The target is the sakacin A production response regulator from Streptococcus, possibly a single domain of it. The site considered here combines several β-strands with neighbouring helices and loops, and the binder is a helical miniprotein of 71 residues.

Target sequence: MQQNQAERVSQWMNQSQLCRPHFWCYFRLPSDDLDDSALAIRLYGESDNFGISVEVSFVERRRSENSLEKQNKVLNLLPFGAMYYFVQKNGISFKMDATEENRKSLLKQVKSGEVRKVLVKQDIPIETDHSLEQLIDDLLKSFDELLPFYKETKK

Starting binder: SEPVLRADFLSHGLQLAAIYRYLRSSNPEGFRRFLDEIEAYLERRIEEEPDEEARRIFEEALEIIRRLKRR

This is the structural model for those sequences.
């Protein structure tokens, strides 16, 4: 059931040389429901400012009310590191600093229905002079930091 | 398992970074050296990875990197 997303990366590697801004992979444990939150990476940017965004998110389907409740459990944990929230409110999505003050405010707004969805995200810039060792460290650090938030959505 | 999830995440992160640099690079020689480094890392990681399923994930990534180098 759960795919570890290797197949999705293979698909975009067989395409033409053009990179699209929506290249992404979702990663979840085999026991997880496909509608539930996953760890994800996305390529983003253009020109010389591009990178990998790591997030805890889910693919929205028609009946996503239960998935939204699980997703918003990312607010149950204190944020740290270079994390930020990506918030959907009134059909608009925007970034918010992941501070304790904002976490508490978002918790209230989710409970009241003012905020629909909250993602937690972290960006890894990809620089042309970025060493392989630094890239590996950044990826693993981001994984380690976001993994507890992914797990929280499963509770 | 968590080791499989970690391997899958790292493997795809490296593949995405390699492809992205390939598509965006104005320095083909530098890009080729970067791919050589990823290849060498994956070869070492395969030898060091105790979990058989995670090892297979790295082996698949290695094949993809090698294909990219041939283009």
């Amino acid at each position: 059931m759960q795919q570890n997303q290797a197949e999705r990366v293979s698909q975009w590697m067989n395409q033409s040389q053009l990179c699209r801004p929506h290249f992404w992979c979702y990663f979840r444990l085999p026991s997880d429901d496909l509608d539930d939150s996953a760890l994800a990476i996305r390529l983003y940017g253009e020109s010389d400012n591009f990178g990998i965004s790591v997030e805890v998110s889910f693919v929205e389907r028609r009946r996503s009310e239960n998935s939204l409740e699980k997703q918003n459990k990312v607010l149950n944990l204190l944020p740290f590191g270079a994390m930020y929230y990506f918030v959907q409110k009134n059909g608009i999505s925007f970034k918010m600093d992941a501070t304790e003050e904002n976490r508490k405010s978002l918790l209230k707004q989710v409970k009241s229905g003012e905020v629909r969805k909250v993602l937690v995200k972290q960006d890894i810039p990809i620089e042309t002079d970025h060493s392989l060792e630094q890239l590996i460290d950044d990826l693993l650090k981001s994984f380690d930091e976001l993994l507890p938030f992914y797990k929280e959505t499963k509770k | 398992s968590e080791p499989v999830l970690r391997a899958d995440f790292l493997s795809h992160g490296l593949q995405l970074a390699a492809i992205y640099r390939y598509l965006r690079s104005s320095n083909p020689e530098g890009f080729r050296r970067f791919l050589d480094e990823i290849e060498a890392y994956l070869e070492r990681r395969i030898e060091e990875e105790p979990d058989e399923e995670a090892r297979r994930i790295f082996e698949e990534a290695l094949e993809i990197i090698r294909r990219l180098k041939r283009r």

All structures and binding effects described here are computed, not measured. Each round mutates the working design, the best binder so far, and is compared with it.

In round 1, the Asp8→Lys variant is predicted to bind about as well as the starting design. The mutation reverses a charge on binder helix 1, but neither version can be placed reliably on the target, so contacts offer no explanation. It is not kept.

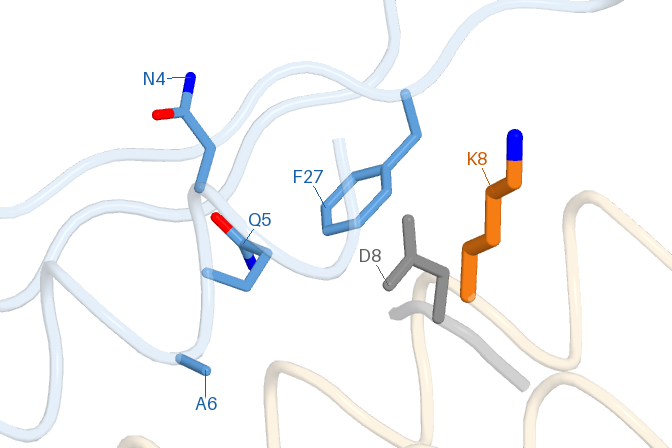
Asp8→Lys, with the old side chain in gray, the new one in orange, and target Asn4, Gln5, Ala6 and Phe27 in blue. Each close-up shows one of several predicted models, with close polar atoms joined by dashes; the text follows the consensus of the predictions, so the two can differ.

When Arg21→Lys is introduced in round 2, the modelled complex is essentially no different. This helix 1 exchange preserves the positive charge, and the binding mode remains uncertain. The starting sequence stays the working design.

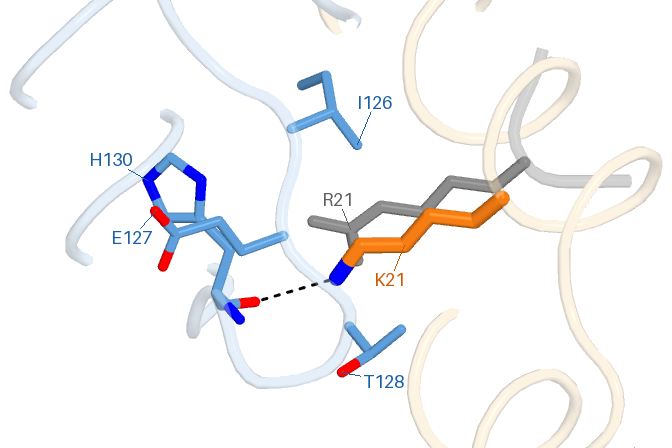
Arg21→Lys, with target Ile126, Glu127, Thr128 and His130.

Applied in round 3, Gln15→Asn is predicted to be highly beneficial for binding. The binder now adopts a well-defined position, in which Asn15 on helix 1 hydrogen-bonds to target Gln5 and rests against target Val9. Asparagine keeps the amide but is one methylene shorter, which may suit a close approach to this target helix. The mutation is carried forward.

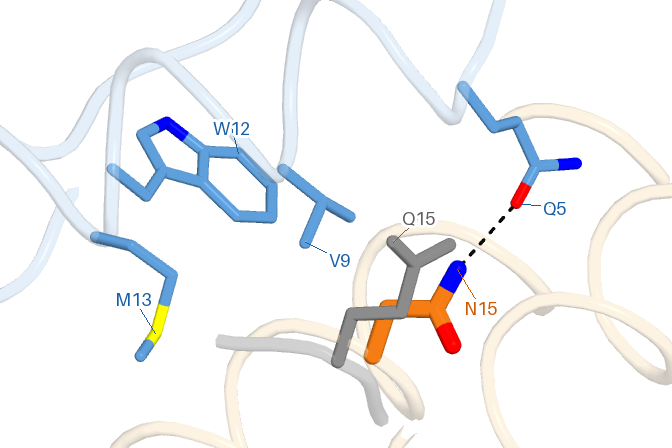
Gln15→Asn, with target Gln5, Val9, Trp12 and Met13.

Round 4 combines Phe9→Val, Leu14→Phe and Glu60→Thr, and the computed verdict is strongly destabilizing for binding. Beforehand, Phe9 lies among target Phe27, Ile41, Val54, Leu139 and Phe143, Leu14 meets target Leu135 and Leu139, and Glu60 on helix 3 hydrogen-bonds to the backbone of target Gln5. The variant has no reliable placement and is dropped. Valine may underfill the hydrophobic pocket, though the mutations' effects cannot be separated.

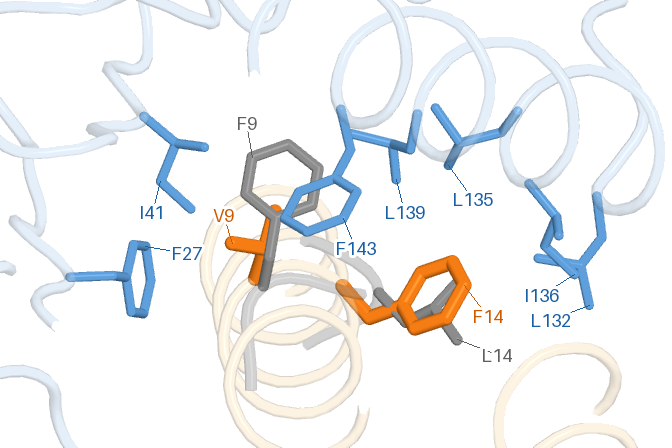
Phe9→Val and Leu14→Phe, with target Phe27, Ile41, Leu135, Leu139 and Phe143.

In round 5, the model indicates that Leu5→Met leaves the interface about as strong as before. Leucine, early in helix 1, contacts target Phe27, Arg28, Leu29 and Phe143, and the longer methionine also reaches target Leu39, Leu147 and Tyr150. Losses elsewhere, including the hydrogen bond from binder Ser11 to target Gln5, may offset that gain. The working design is unchanged.

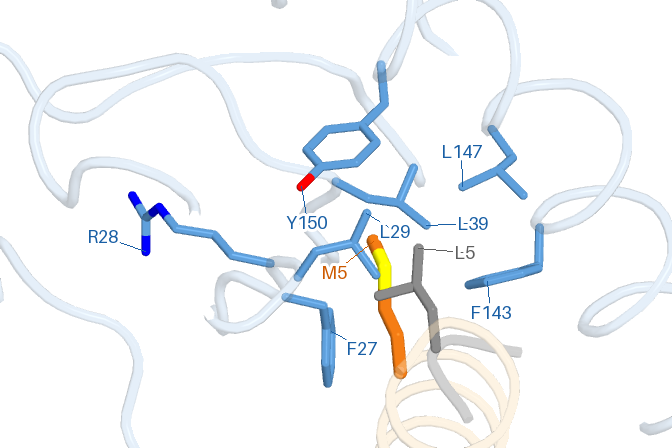
Leu5→Met, with target Phe27, Leu29, Leu39, Phe143, Leu147 and Tyr150.

The round 6 variant, with Asp8→Glu, Leu10→Met and Tyr20→Asn, is predicted to be a weaker binder. Position 8 still meets target Phe27, and Met10 adds target Ile136. Asn20 keeps target Leu43 and Ile126 but loses target Phe50, and the Ser11 hydrogen bond also disappears. Removing an aromatic pairing is a plausible, unisolated cause, and the set is discarded.

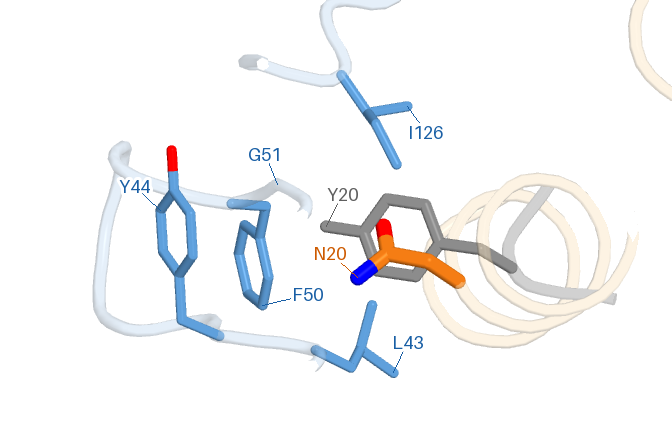
Tyr20→Asn, with target Leu43, Tyr44, Phe50 and Ile126.

When Asn15→Tyr is introduced in round 7, the modelled complex is far weaker. The ring lies against target Val9 and Met13, but target Gln5 loses its hydrogen bonds to binder positions 15 and 11. Since asparagine outperforms both glutamine and tyrosine, this position appears to favor a short polar side chain. Asn15 stays.

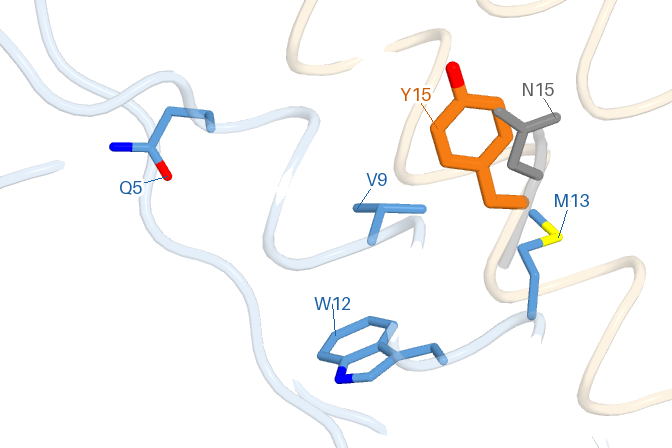
Asn15→Tyr, with target Gln5, Val9, Trp12 and Met13.

Applied together in round 8, Leu10→Phe, Glu37→Lys and Ile64→Leu are predicted to be detrimental. Phe10 adds target Ile136, but position 37 on helix 2 now only grazes target Leu132, and position 64 on helix 3 trades target Gln5 and Val9 for Met13. Binder Ser11 and Asn15 both lose their hydrogen bonds to target Gln5, which may outweigh the added packing. None is retained.

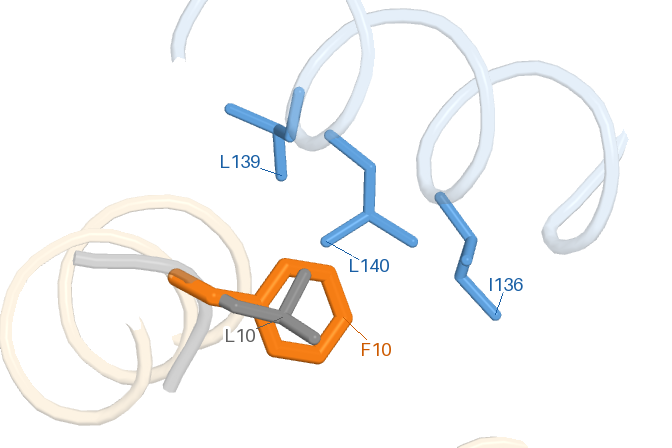
Leu10→Phe, with target Ile136, Leu139 and Leu140.

Round 9 tests Leu14→Pro, and the computed verdict is severely destabilizing for binding. Leucine sits against target Leu135 and Leu139, whereas proline makes no lasting contact and the binder shifts. Proline lacks a backbone amide hydrogen and probably distorts the middle of helix 1. Leu14 remains.

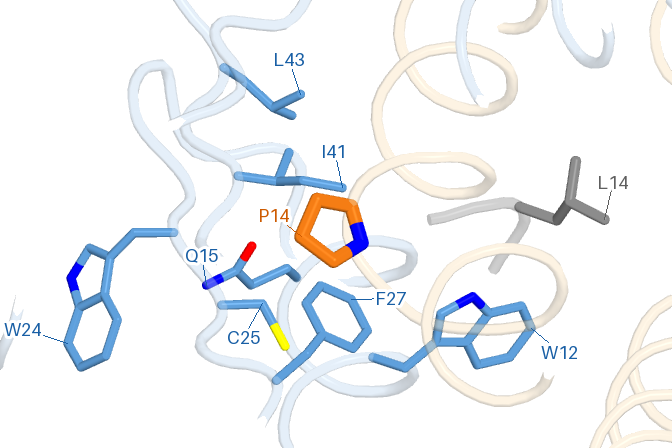
Leu14→Pro, with the old binder overlaid on the new pose and target Trp12, Trp24, Phe27, Ile41 and Leu43.

In round 10, the model indicates that Asp8→Ser, Arg24→Leu and Ile38→Trp greatly weaken the interface. The original residues contact target Phe27, Phe50 and Leu132, respectively, while the variant has no dependable binding mode. Tryptophan may crowd the helix 2 contact, or leucine may lack arginine's reach and polarity, but neither is tested alone. The set is dropped.

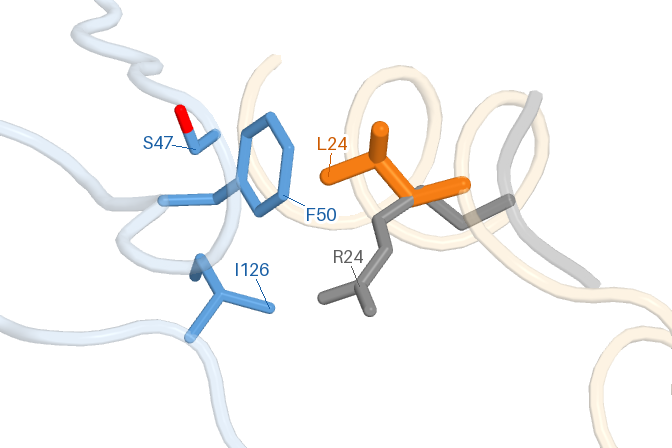
Arg24→Leu, with target Ser47, Phe50 and Ile126.

The round 11 variant, with Leu5→Ala, Ser11→Leu and Glu60→Ala, is expected to bind more weakly. The binder moves, and position 5 gives up target Phe27, Arg28 and Leu29, touching only target Trp12 and Phe143. Positions 11 and 60 lose their hydrogen bonds to target Gln5. Reduced hydrophobic bulk and lost polar contacts could both contribute, and the variant is set aside.

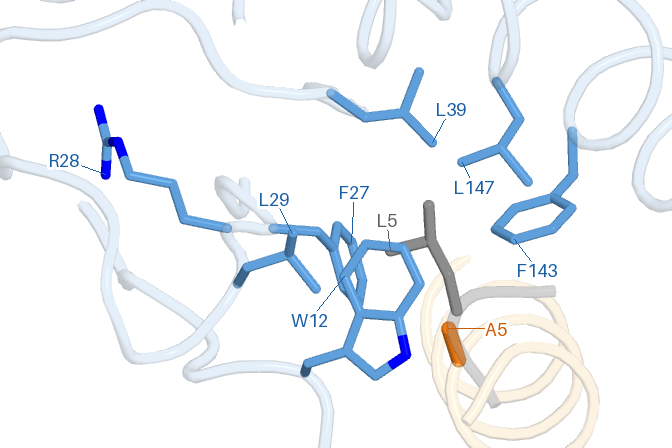
Leu5→Ala, with target Trp12, Phe27, Arg28, Leu29 and Phe143.

When Gly13→Ala, Ile64→Val and Arg71→Gln are introduced in round 12, the modelled complex is tighter. Alanine's methyl group meets target Ile41 and Leu139, which glycine hardly reaches, and it may also stabilize helix 1. Val64 keeps target Gln5 and Val9 and adds Ala6, while the binder's terminal residue loses a marginal contact with target Met13. No mutation can be credited alone, and all three enter the working design.

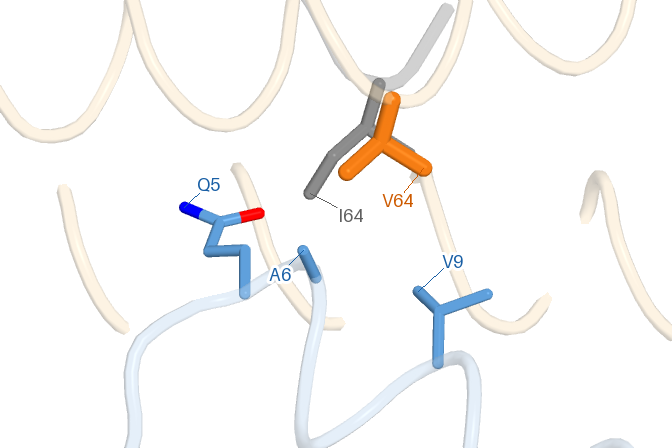
Ile64→Val, with target Gln5, Ala6 and Val9.

Applied in round 13, Phe34→Trp, Ala61→Tyr and Val64→Ile are predicted to impair binding. Trp34 on helix 2 engages target Leu132 and Leu135 more fully, but Tyr61 finds no stable partner, and position 64 leaves target Gln5, Ala6 and Val9 to brush Met13. The added bulk may keep helix 3 from seating there. The set is not adopted.

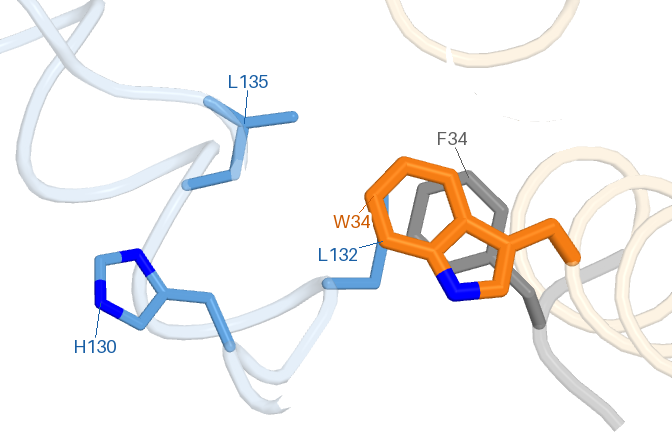
Phe34→Trp, with target His130, Leu132 and Leu135.

Round 14 combines Phe9→Val, Leu10→Gln and Glu37→Met, and the computed verdict is strongly destabilizing for binding. In the working design, Phe9 fills its pocket, Leu10 covers target Leu139 and Leu140, and Glu37 meets target Leu132. The variant cannot be placed with confidence and is dropped. The parallel with round 4 points toward Phe9→Val, although other mutations accompany it both times.

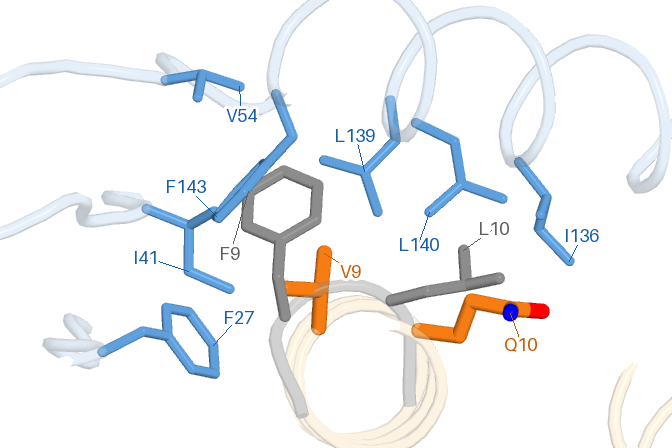
Phe9→Val and Leu10→Gln, with target Phe27, Ile41, Val54, Leu139, Leu140 and Phe143.

In round 15, the model indicates that Leu10→Gln, Ala17→Leu and Ala61→Pro sharply weaken the interface. Leu17 makes fuller contact with target Ile52, Ile126 and Leu135, but Gln10 loses target Leu139, and position 61 loses its faint contact with target Gln5. An amide on a hydrophobic surface, crowding at position 17 or proline within helix 3 could each be responsible. None is kept.

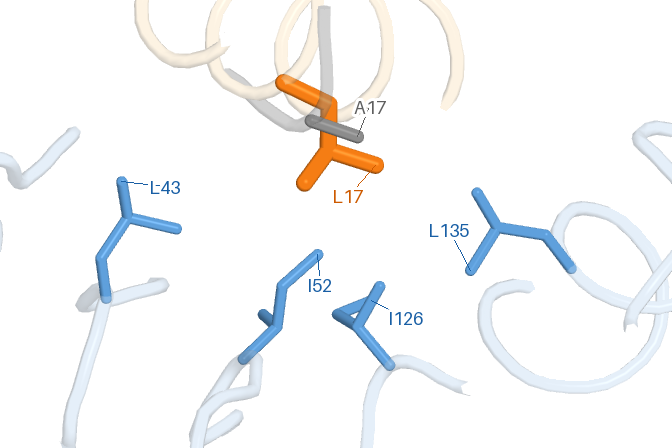
Ala17→Leu, with target Leu43, Ile52, Ile126 and Leu135.

The round 16 variant, with Ser1→Leu, Leu5→Lys and Leu16→Trp, is predicted to be a much weaker binder. Leu1 reaches target Phe143, but Lys5 only skims the largely nonpolar patch that leucine occupies. Position 16 exchanges target Trp12 and Ile52 for Phe23, Trp24 and Cys25. The binder shifts, and its Glu2 loses a salt bridge to target Lys151. Charge at position 5 or bulk at position 16 may drive the movement, and the variant is discarded.

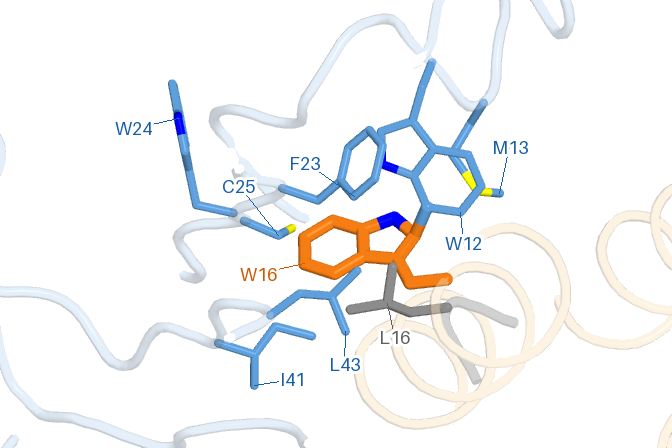
Leu16→Trp, with target Trp12, Phe23, Trp24, Cys25, Ile41 and Leu43.

When Leu5→Met, Asp8→Lys and Leu68→Met are introduced in round 17, the modelled complex is tighter. Met5 again extends to target Leu39, Leu147 and Tyr150, Lys8 keeps target Phe27, and Met68 on helix 3 reaches target Trp12, where leucine has no persistent contact. Binder Tyr22 also gains a hydrogen bond to target Arg8. The first two mutations are each neutral in earlier backgrounds, so the gain may reflect Met68, the combination or the changed background. All three are carried forward.

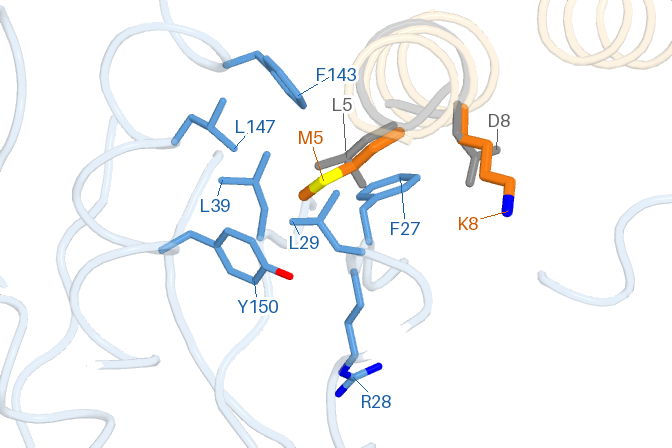
Leu5→Met and Asp8→Lys, with target Phe27, Leu39, Phe143, Leu147 and Tyr150.

Applied in round 18, Leu23→Ile, Arg67→Lys and Gln71→Leu are predicted to be detrimental. Position 23 exchanges target Met1, Gln5 and Phe23 for Leu18. In the working design, Arg67 and Gln71 both lie against target Trp12, and Arg67 hydrogen-bonds to its backbone. Neither replacement holds a contact, so the loss may arise around that tryptophan or from β-branching at position 23. The set is not retained.

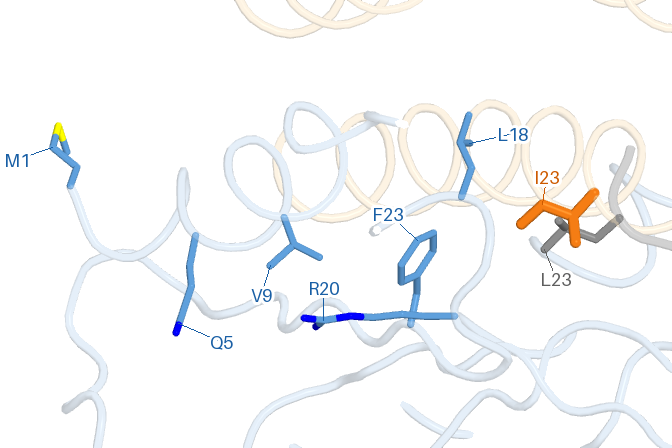
Leu23→Ile, with target Met1, Gln5, Leu18 and Phe23.

The best design overall is that of round 17, which carries Leu5→Met, Asp8→Lys, Gly13→Ala, Gln15→Asn, Ile64→Val, Leu68→Met and Arg71→Gln. It is predicted to bind far better than the start, with a confidently modelled interface.

Final binder: SEPVMRAKFLSHALNLAAIYRYLRSSNPEGFRRFLDEIEAYLERRIEEEPDEEARRIFEEALEVIRRMKRQ

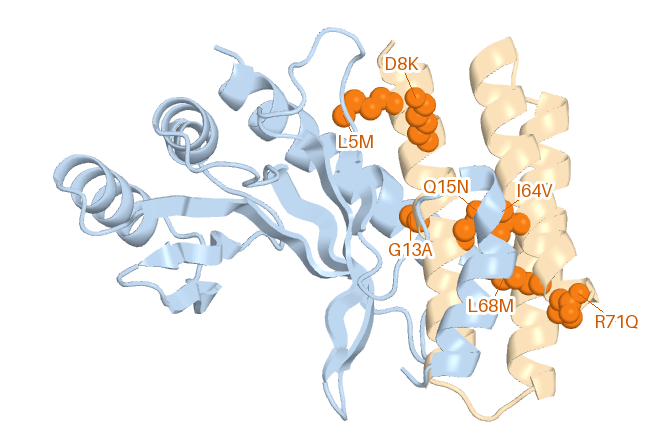
The final complex, with the target in pale blue, the binder in pale orange and side chains that differ from the start as orange spheres.

The predictions favor a binder whose first helix lays a hydrophobic face across the target's strands and adjoining helices. That face has methionine or leucine at position 5, phenylalanine at 9 near target Phe27 and Phe143, leucines at 10, 14, 16 and 23, alanine at 13, and an aromatic ring at 20 against target Phe50. Many of these preferences are inferred from grouped mutations. The clearest single preference is for a short amide at position 15, although Asn15 is no longer among the main contacts in the final model.

Around this core, the favored design pairs binder Glu2 and Arg6 with target Lys151 and Asp144, and forms hydrogen bonds through binder Tyr20, Tyr22 and Arg24. Helix 2 covers target Leu132, Leu135 and Ile136, while the long side chains of binder Arg67, Met68 and Gln71 gather on target Trp12. The predictions argue against proline in the contacting helices and a large ring at position 15. More tentatively, they disfavor smaller or polar replacements for the hydrophobic anchors, and extra bulk at positions 16, 38, 61 and 64.